Reshaping the loops of a nanobody against a glutaredoxin family protein

The starting design was a nanobody that set all three CDR loops against a glutaredoxin family protein from Gammaproteobacteria, covering an acidic helix and the neighboring strands. The structures and binding effects described here were all predicted by computation, and none was measured.

Target sequence: MYPKFYVYSKRGCHLCEELIEQLIEFLNSRAKIEIIDIESSKDLLNKYHADIPVVTFNDKEIFKHFFNKDITEQVLESFNQ

Starting nanobody: QVQLVESGGGLVQPGGSLRLSCAASGFTDTIFAMGWFRQDPGKEREFVAALSWFFGRTAYADSVKGRFTISRDNAKNTLYLQMNNPKPEDTAVYYCARSDYTTRLGREELYDYWGQGTQVTVSS

Numbering is sequential along each chain rather than by an antibody scheme, and target residues are always labeled as such. CDR1 lay along a strand, with D29 forming a salt bridge to target K32, T30 hydrogen bonding to the backbone of target I35, and I31 resting on target I20, I33 and I35. In CDR2, F54 covered target S9, K10, R11, I35 and D37, F55 lay against target C16, E17, I20 and I35, and S52 and R57 both bonded to target E17. CDR3 met the helix, with Y101 on target I24 and T103 on target E21.

Each variant was built from the best design so far, called the parent, and compared with it.

The first variant combined T30->S in CDR1 with T102->I, R104->K and R107->L in CDR3, and was strongly favored by the calculation. Where T102 had only grazed target E17, isoleucine packed against target E17, I20 and E21 and made a backbone hydrogen bond to that E21. The larger nonpolar side chain plausibly suited the isoleucine and glutamate stems of the helix, though no mutation was tested alone. F55 also reached target S9 and C13. S30 lost the threonine's hydrogen bond, K104 only brushed the helix, and position 107 stayed clear of the target. This variant became the parent.

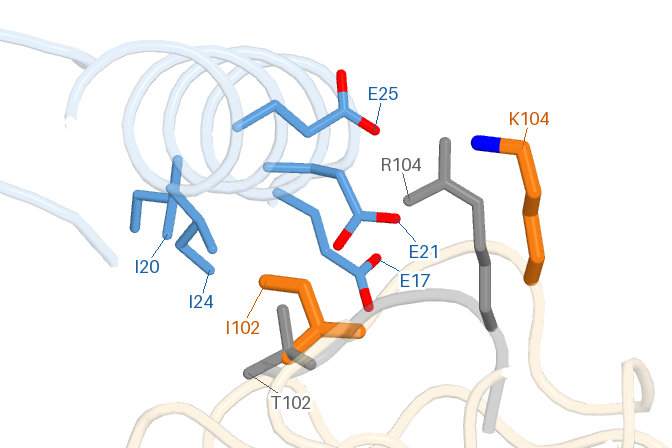
T102->I and R104->K near target E17, I20, E21, I24 and E25, with old side chains gray, new ones orange and target residues blue. Each close-up shows one of several predicted models, with close polar atoms joined by dashes; some don't hold up in repeat predictions, and the text doesn't count them.

G56->W in CDR2 with I102->V in CDR3 was far inferior by the score, and the complex could not be modeled reliably. G56 had lain just beside target R11, where tryptophan may have lacked room, and valine shortened a side chain that had fitted against the helix.

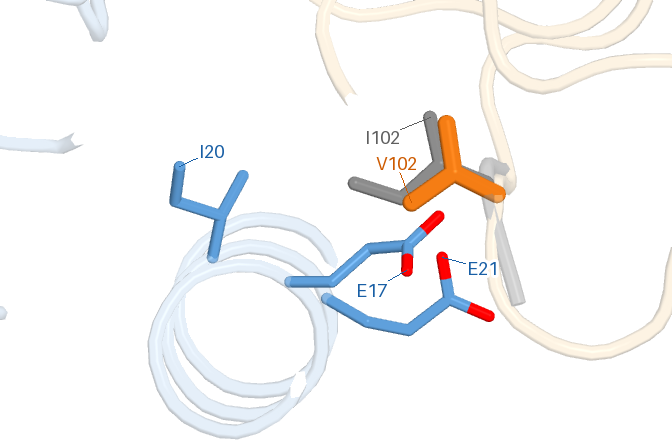
I102->V, overlaid on the parent's pose, with target E17, I20 and E21.

Four CDR3 mutations, S99->R, Y101->V, I102->S and K104->N, underperformed badly in silico and left the placement uncertain. Y101 and I102 had together covered target E17, I20, E21, I24 and E25, so shrinking both probably removed much of the loop's packing. Positions 99 and 104 had made little or no contact.

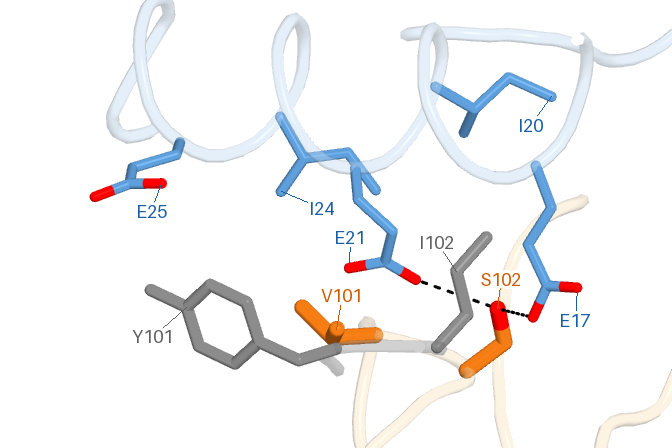
I102->S and Y101->V with target E17, I20, E21, I24 and E25.

The set F55->D, R57->V, Y101->R and T103->I was predicted to be highly deleterious, with no dependable binding mode. Aspartate put a negative charge where a ring had nestled among target C13, C16, I20 and I35, close to acidic target E17. Valine could not keep the R57 salt bridge, nor isoleucine the hydrogen bond from the T103 hydroxyl to target E21.

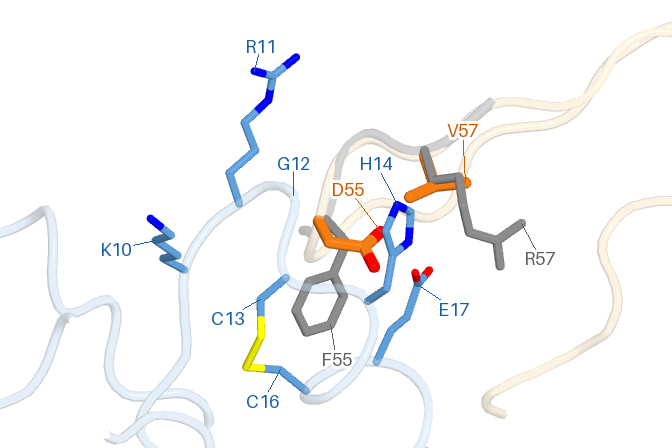
F55->D and R57->V, overlaid on the parent's pose, near target K10 to H14, C16 and E17.

Pairing S30->A with K104->L was heavily disfavored by the calculation, which found no trustworthy pose. S30 had only skimmed target I35, and K104 target E21 and E25, so the contacts did not explain the size of the drop. Losing a positive charge near the glutamates may have contributed.

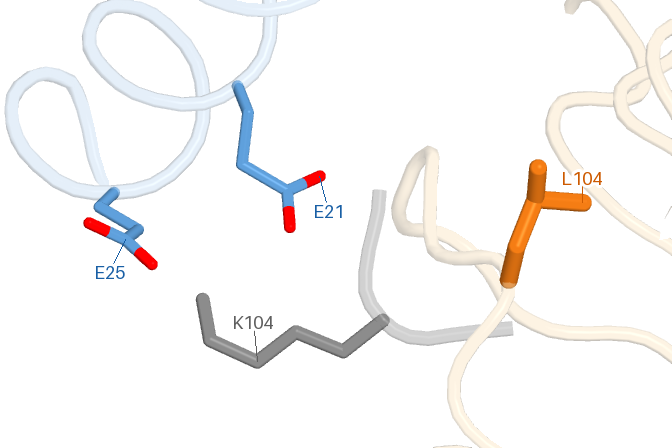
K104->L, overlaid on the parent's pose, with target E21 and E25.

A CDR2 variant carrying S52->G, F54->I, F55->D and R57->N was much inferior by the score and had no well-defined orientation. It removed both aromatic rings, along with the hydroxyl and the positive charge that had engaged target E17. With so much changed, no single loss could be blamed.

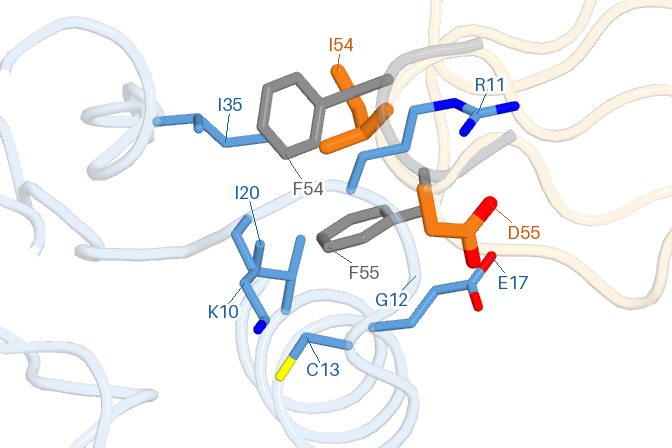
F55->D and F54->I, overlaid on the parent's pose, near target K10 to C13, E17, I20 and I35.

F55->T, G56->Y, R57->Y and Y101->V together underperformed by a wide margin in silico, and the docking was unreliable. Threonine was probably too small for the site that F55 had filled, and the neighboring tyrosines evidently did not compensate. Neither could supply the charge that R57 had offered target E17.

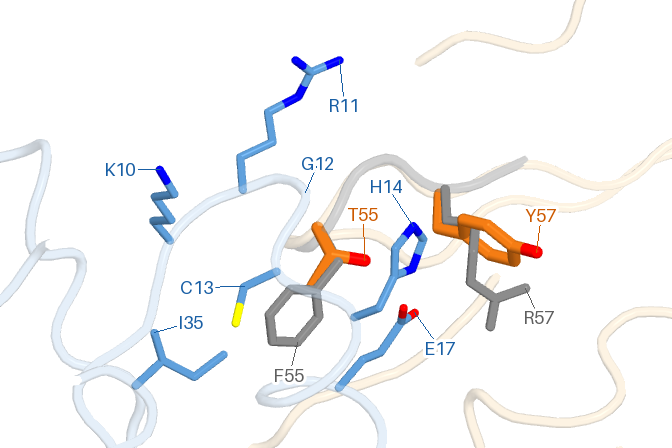
F55->T and R57->Y, overlaid on the parent's pose, near target K10 to H14, E17 and I35.

Y101->A with T103->S was predicted to be deleterious. Alanine gave up the tyrosine's packing on target E21, I24 and E25. Serine still touched target E21 but lost the threonine's hydrogen bonds to it and its contact with target E17. R57 gained a salt bridge to target E21, while I102 lost its backbone bond there, suggesting a looser hold by CDR3.

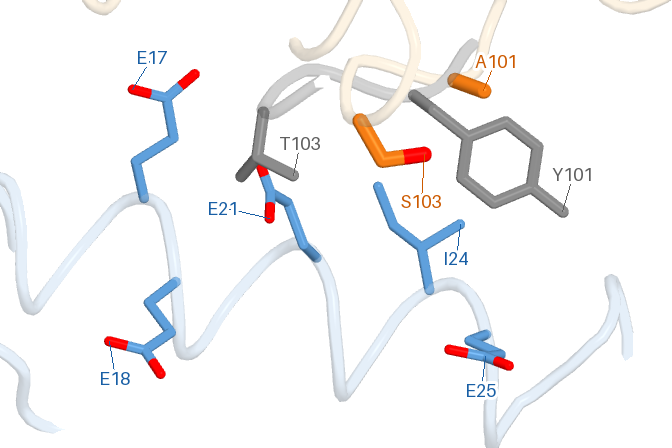
T103->S and Y101->A with target E17, E18, E21, I24 and E25.

D29->S in CDR1 with D100->K in CDR3 was superior by the score. D29 had no longer held its original salt bridge in the parent, so there was little to lose, and serine lightly touched target I33. K100 laid its long side chain on target I24, which aspartate had hardly reached. Both mutations also removed negative charge, which may have helped near an acidic helix. The pair was carried forward in the new parent.

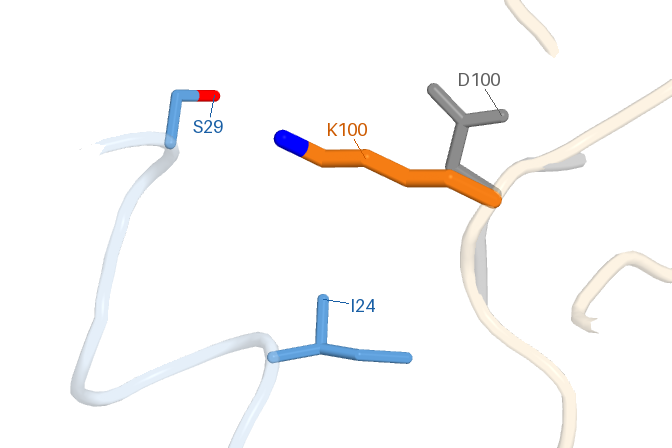
D100->K with target I24 and S29.

The combination S29->R, S30->R, F54->M and I102->L was sharply disfavored by the calculation and yielded no credible pose. Long arginines replaced serines at the edge of the target strand, methionine removed the flat ring lying on target K10, I35 and D37, and leucine altered the branching against the helix. Any of these could have spoiled the fit.

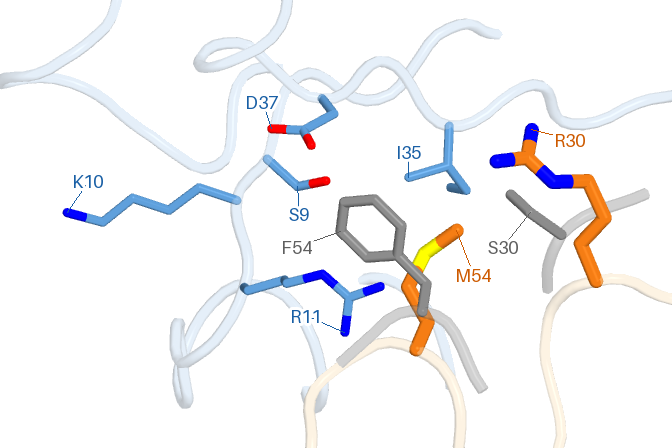
F54->M and S30->R with target S9, K10, R11, I35 and D37.

R57->F with Y101->R underperformed in silico. F57 traded the salt bridge to target E17 for packing on target G12, C13, H14 and E17. R101 formed salt bridges to target E21 and E25 but left target I24, as did K100, and T103 lost a hydrogen bond to target E21. The new charge pairs apparently did not repay these losses.

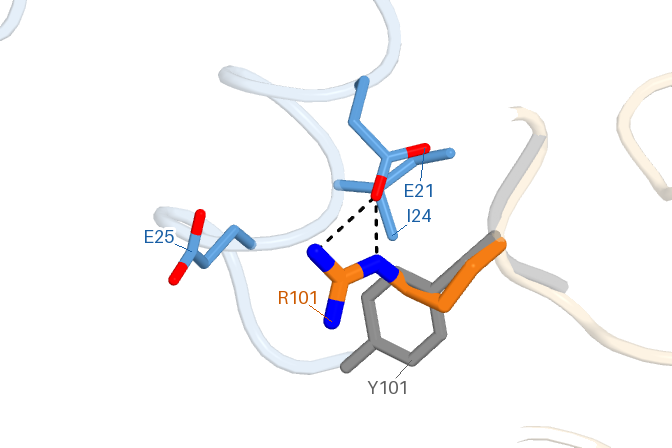
Y101->R with target E21, I24 and E25.

S52->Y, F55->N and T103->I were predicted to be severely deleterious as a group, leaving the arrangement of the complex in doubt. Asparagine put a small polar group in the largely nonpolar F55 site. The other mutations replaced small hydroxyl side chains, bonded to target E17 and E21, with bulkier ones that may not have fitted.

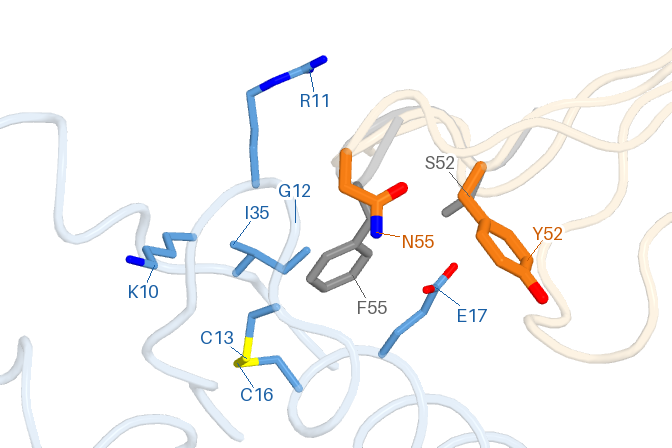
F55->N and S52->Y, overlaid on the parent's pose, near target K10 to C13, C16, E17 and I35.

F54->Y with Y101->V was far inferior by the score. Y54 kept the phenylalanine's packing and added hydrogen bonds to target R11 and D37. V101, however, made no lasting contact, K100 slipped off target I24, I102 off target I20, and F55 off target S9. The weakened contact with the helix seemed the likelier cause, although burying the new hydroxyl could also have carried a cost.

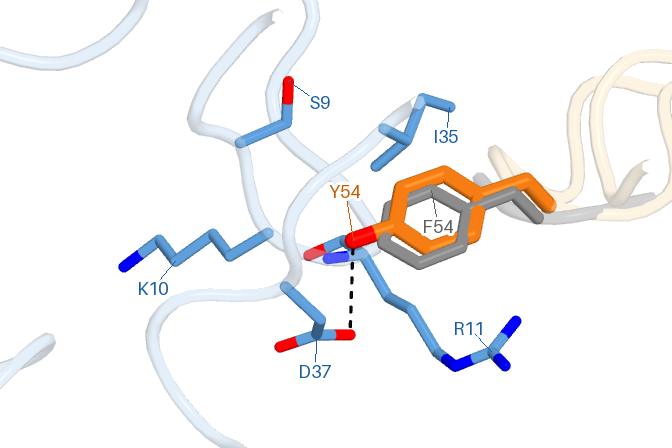
F54->Y with target S9, K10, R11, I35 and D37.

A variant with S29->T, S30->P, S52->T and F55->M was strongly disfavored by the calculation and could not be placed with confidence. Methionine, though nonpolar, may not have reproduced the broad contact of the F55 ring. Proline constrained the backbone near target I35, and T52 added bulk where serine had bonded to target E17.

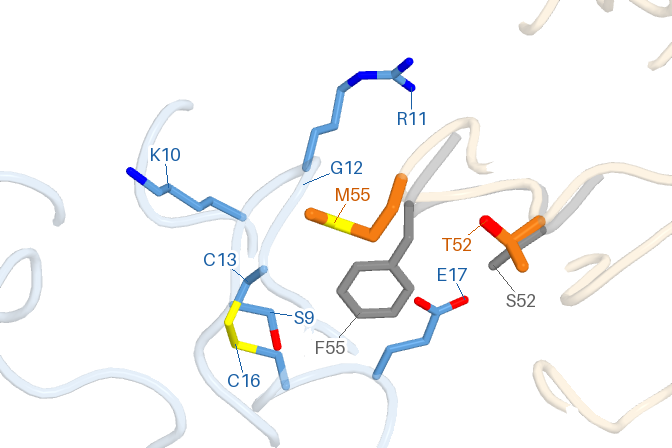
F55->M and S52->T, overlaid on the parent's pose, near target S9 to C13, C16 and E17.

I31->V, F54->P and R57->G greatly underperformed in silico, with no convincing pose. Valine trimmed a side chain that had touched target I20, I33, E34 and I35. Proline and glycine removed a ring and a salt bridge from CDR2 and might also have changed its shape.

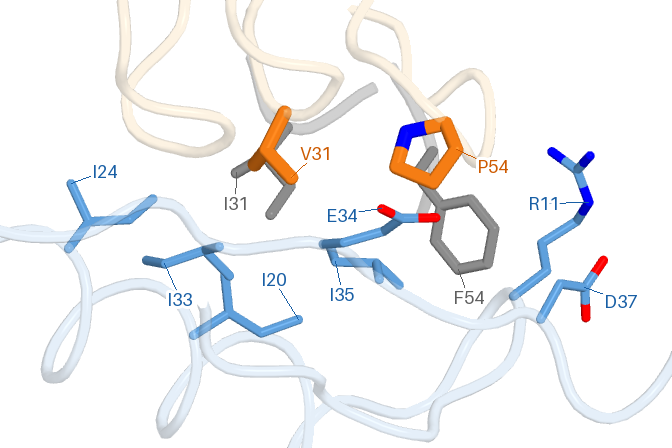
I31->V and F54->P with target R11, I20, I24, I33, E34, I35 and D37.

The trio I31->P, Y101->L and I102->V was inferior by the score. P31 kept most of the isoleucine's contacts and added target I24. L101 shifted from target I24 and E25 toward E17, V102 retained only a faint touch on target E21, and T103 lost its packing on the helix. This retreat of CDR3 probably outweighed a new salt bridge between R57 and target E21.

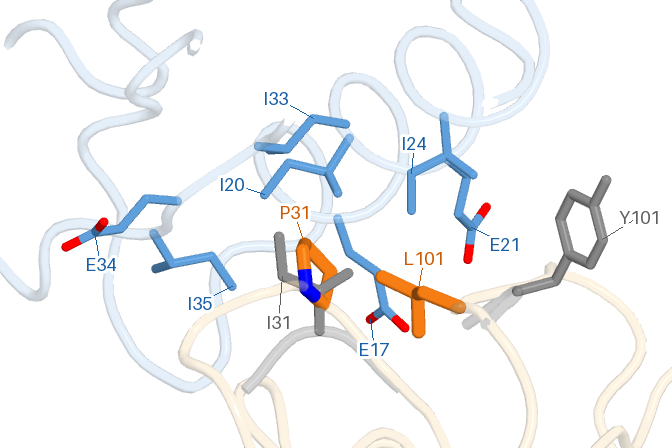
I31->P and Y101->L with target E17, I20, E21, I24, I33, E34 and I35.

F32->L in CDR1 with Y101->S and T103->R in CDR3 was predicted to be beneficial. L32 packed on target I24, whereas phenylalanine had made no stable contact. S101 exchanged the tyrosine's packing for a hydrogen bond to target E21, and R103 lay along target E17 and E21, forming a salt bridge to the former. CDR1 rearranged: I31 left target I20, I33 and I35, while T28 and S30 made backbone hydrogen bonds to target K4 and I33, respectively. The tyrosine thus seemed dispensable when other residues covered the helix, though the gain belonged to the set, and all three mutations were kept.

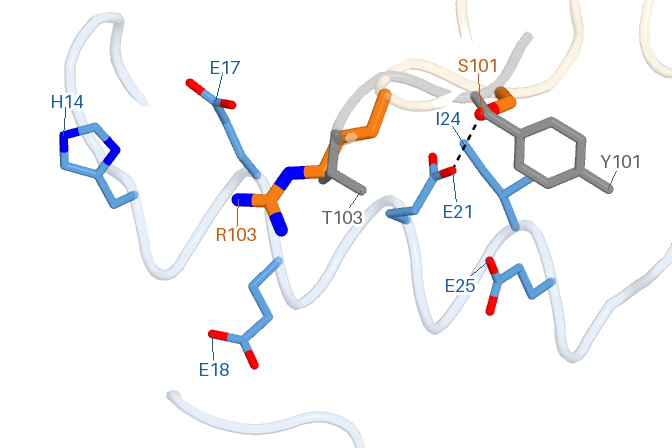
T103->R and Y101->S with target H14, E17, E18, E21, I24 and E25.

That variant was the best overall, far superior to the start by the score, with a confidently predicted interface. It carried D29->S, T30->S, F32->L, D100->K, Y101->S, T102->I, T103->R, R104->K and R107->L.

Final nanobody: QVQLVESGGGLVQPGGSLRLSCAASGFTSSILAMGWFRQDPGKEREFVAALSWFFGRTAYADSVKGRFTISRDNAKNTLYLQMNNPKPEDTAVYYCARSKSIRKLGLEELYDYWGQGTQVTVSS

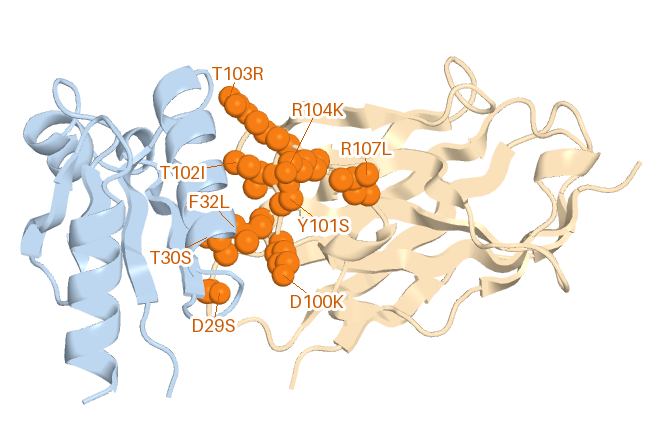
The whole final complex, with the target pale blue, the nanobody pale orange and side chains that differ from the start as orange spheres.

For this target, the predictions favored nonpolar packing bordered by positive charge. F54 covered the target from S9 to R11 and at I35 and D37, F55 and I102 met the helix around target I20, and L32 joined I102 on target I24. Among the glutamates, R57 and R103 paired with target E17, K104 paired with target E25, and S101 hydrogen bonded to target E21. Small serines at 29 and 30 accompanied close contact with the target strand from K32 to I35.

The calculations argued against replacing F54, F55, R57 or I102, adding bulk at 52 or 56, or removing the charge at 104, although these changes were only ever tested alongside others. They also disfavored leaving target I24 less covered, and extra hydrogen bonds or salt bridges did not rescue variants that gave up packing on the helix.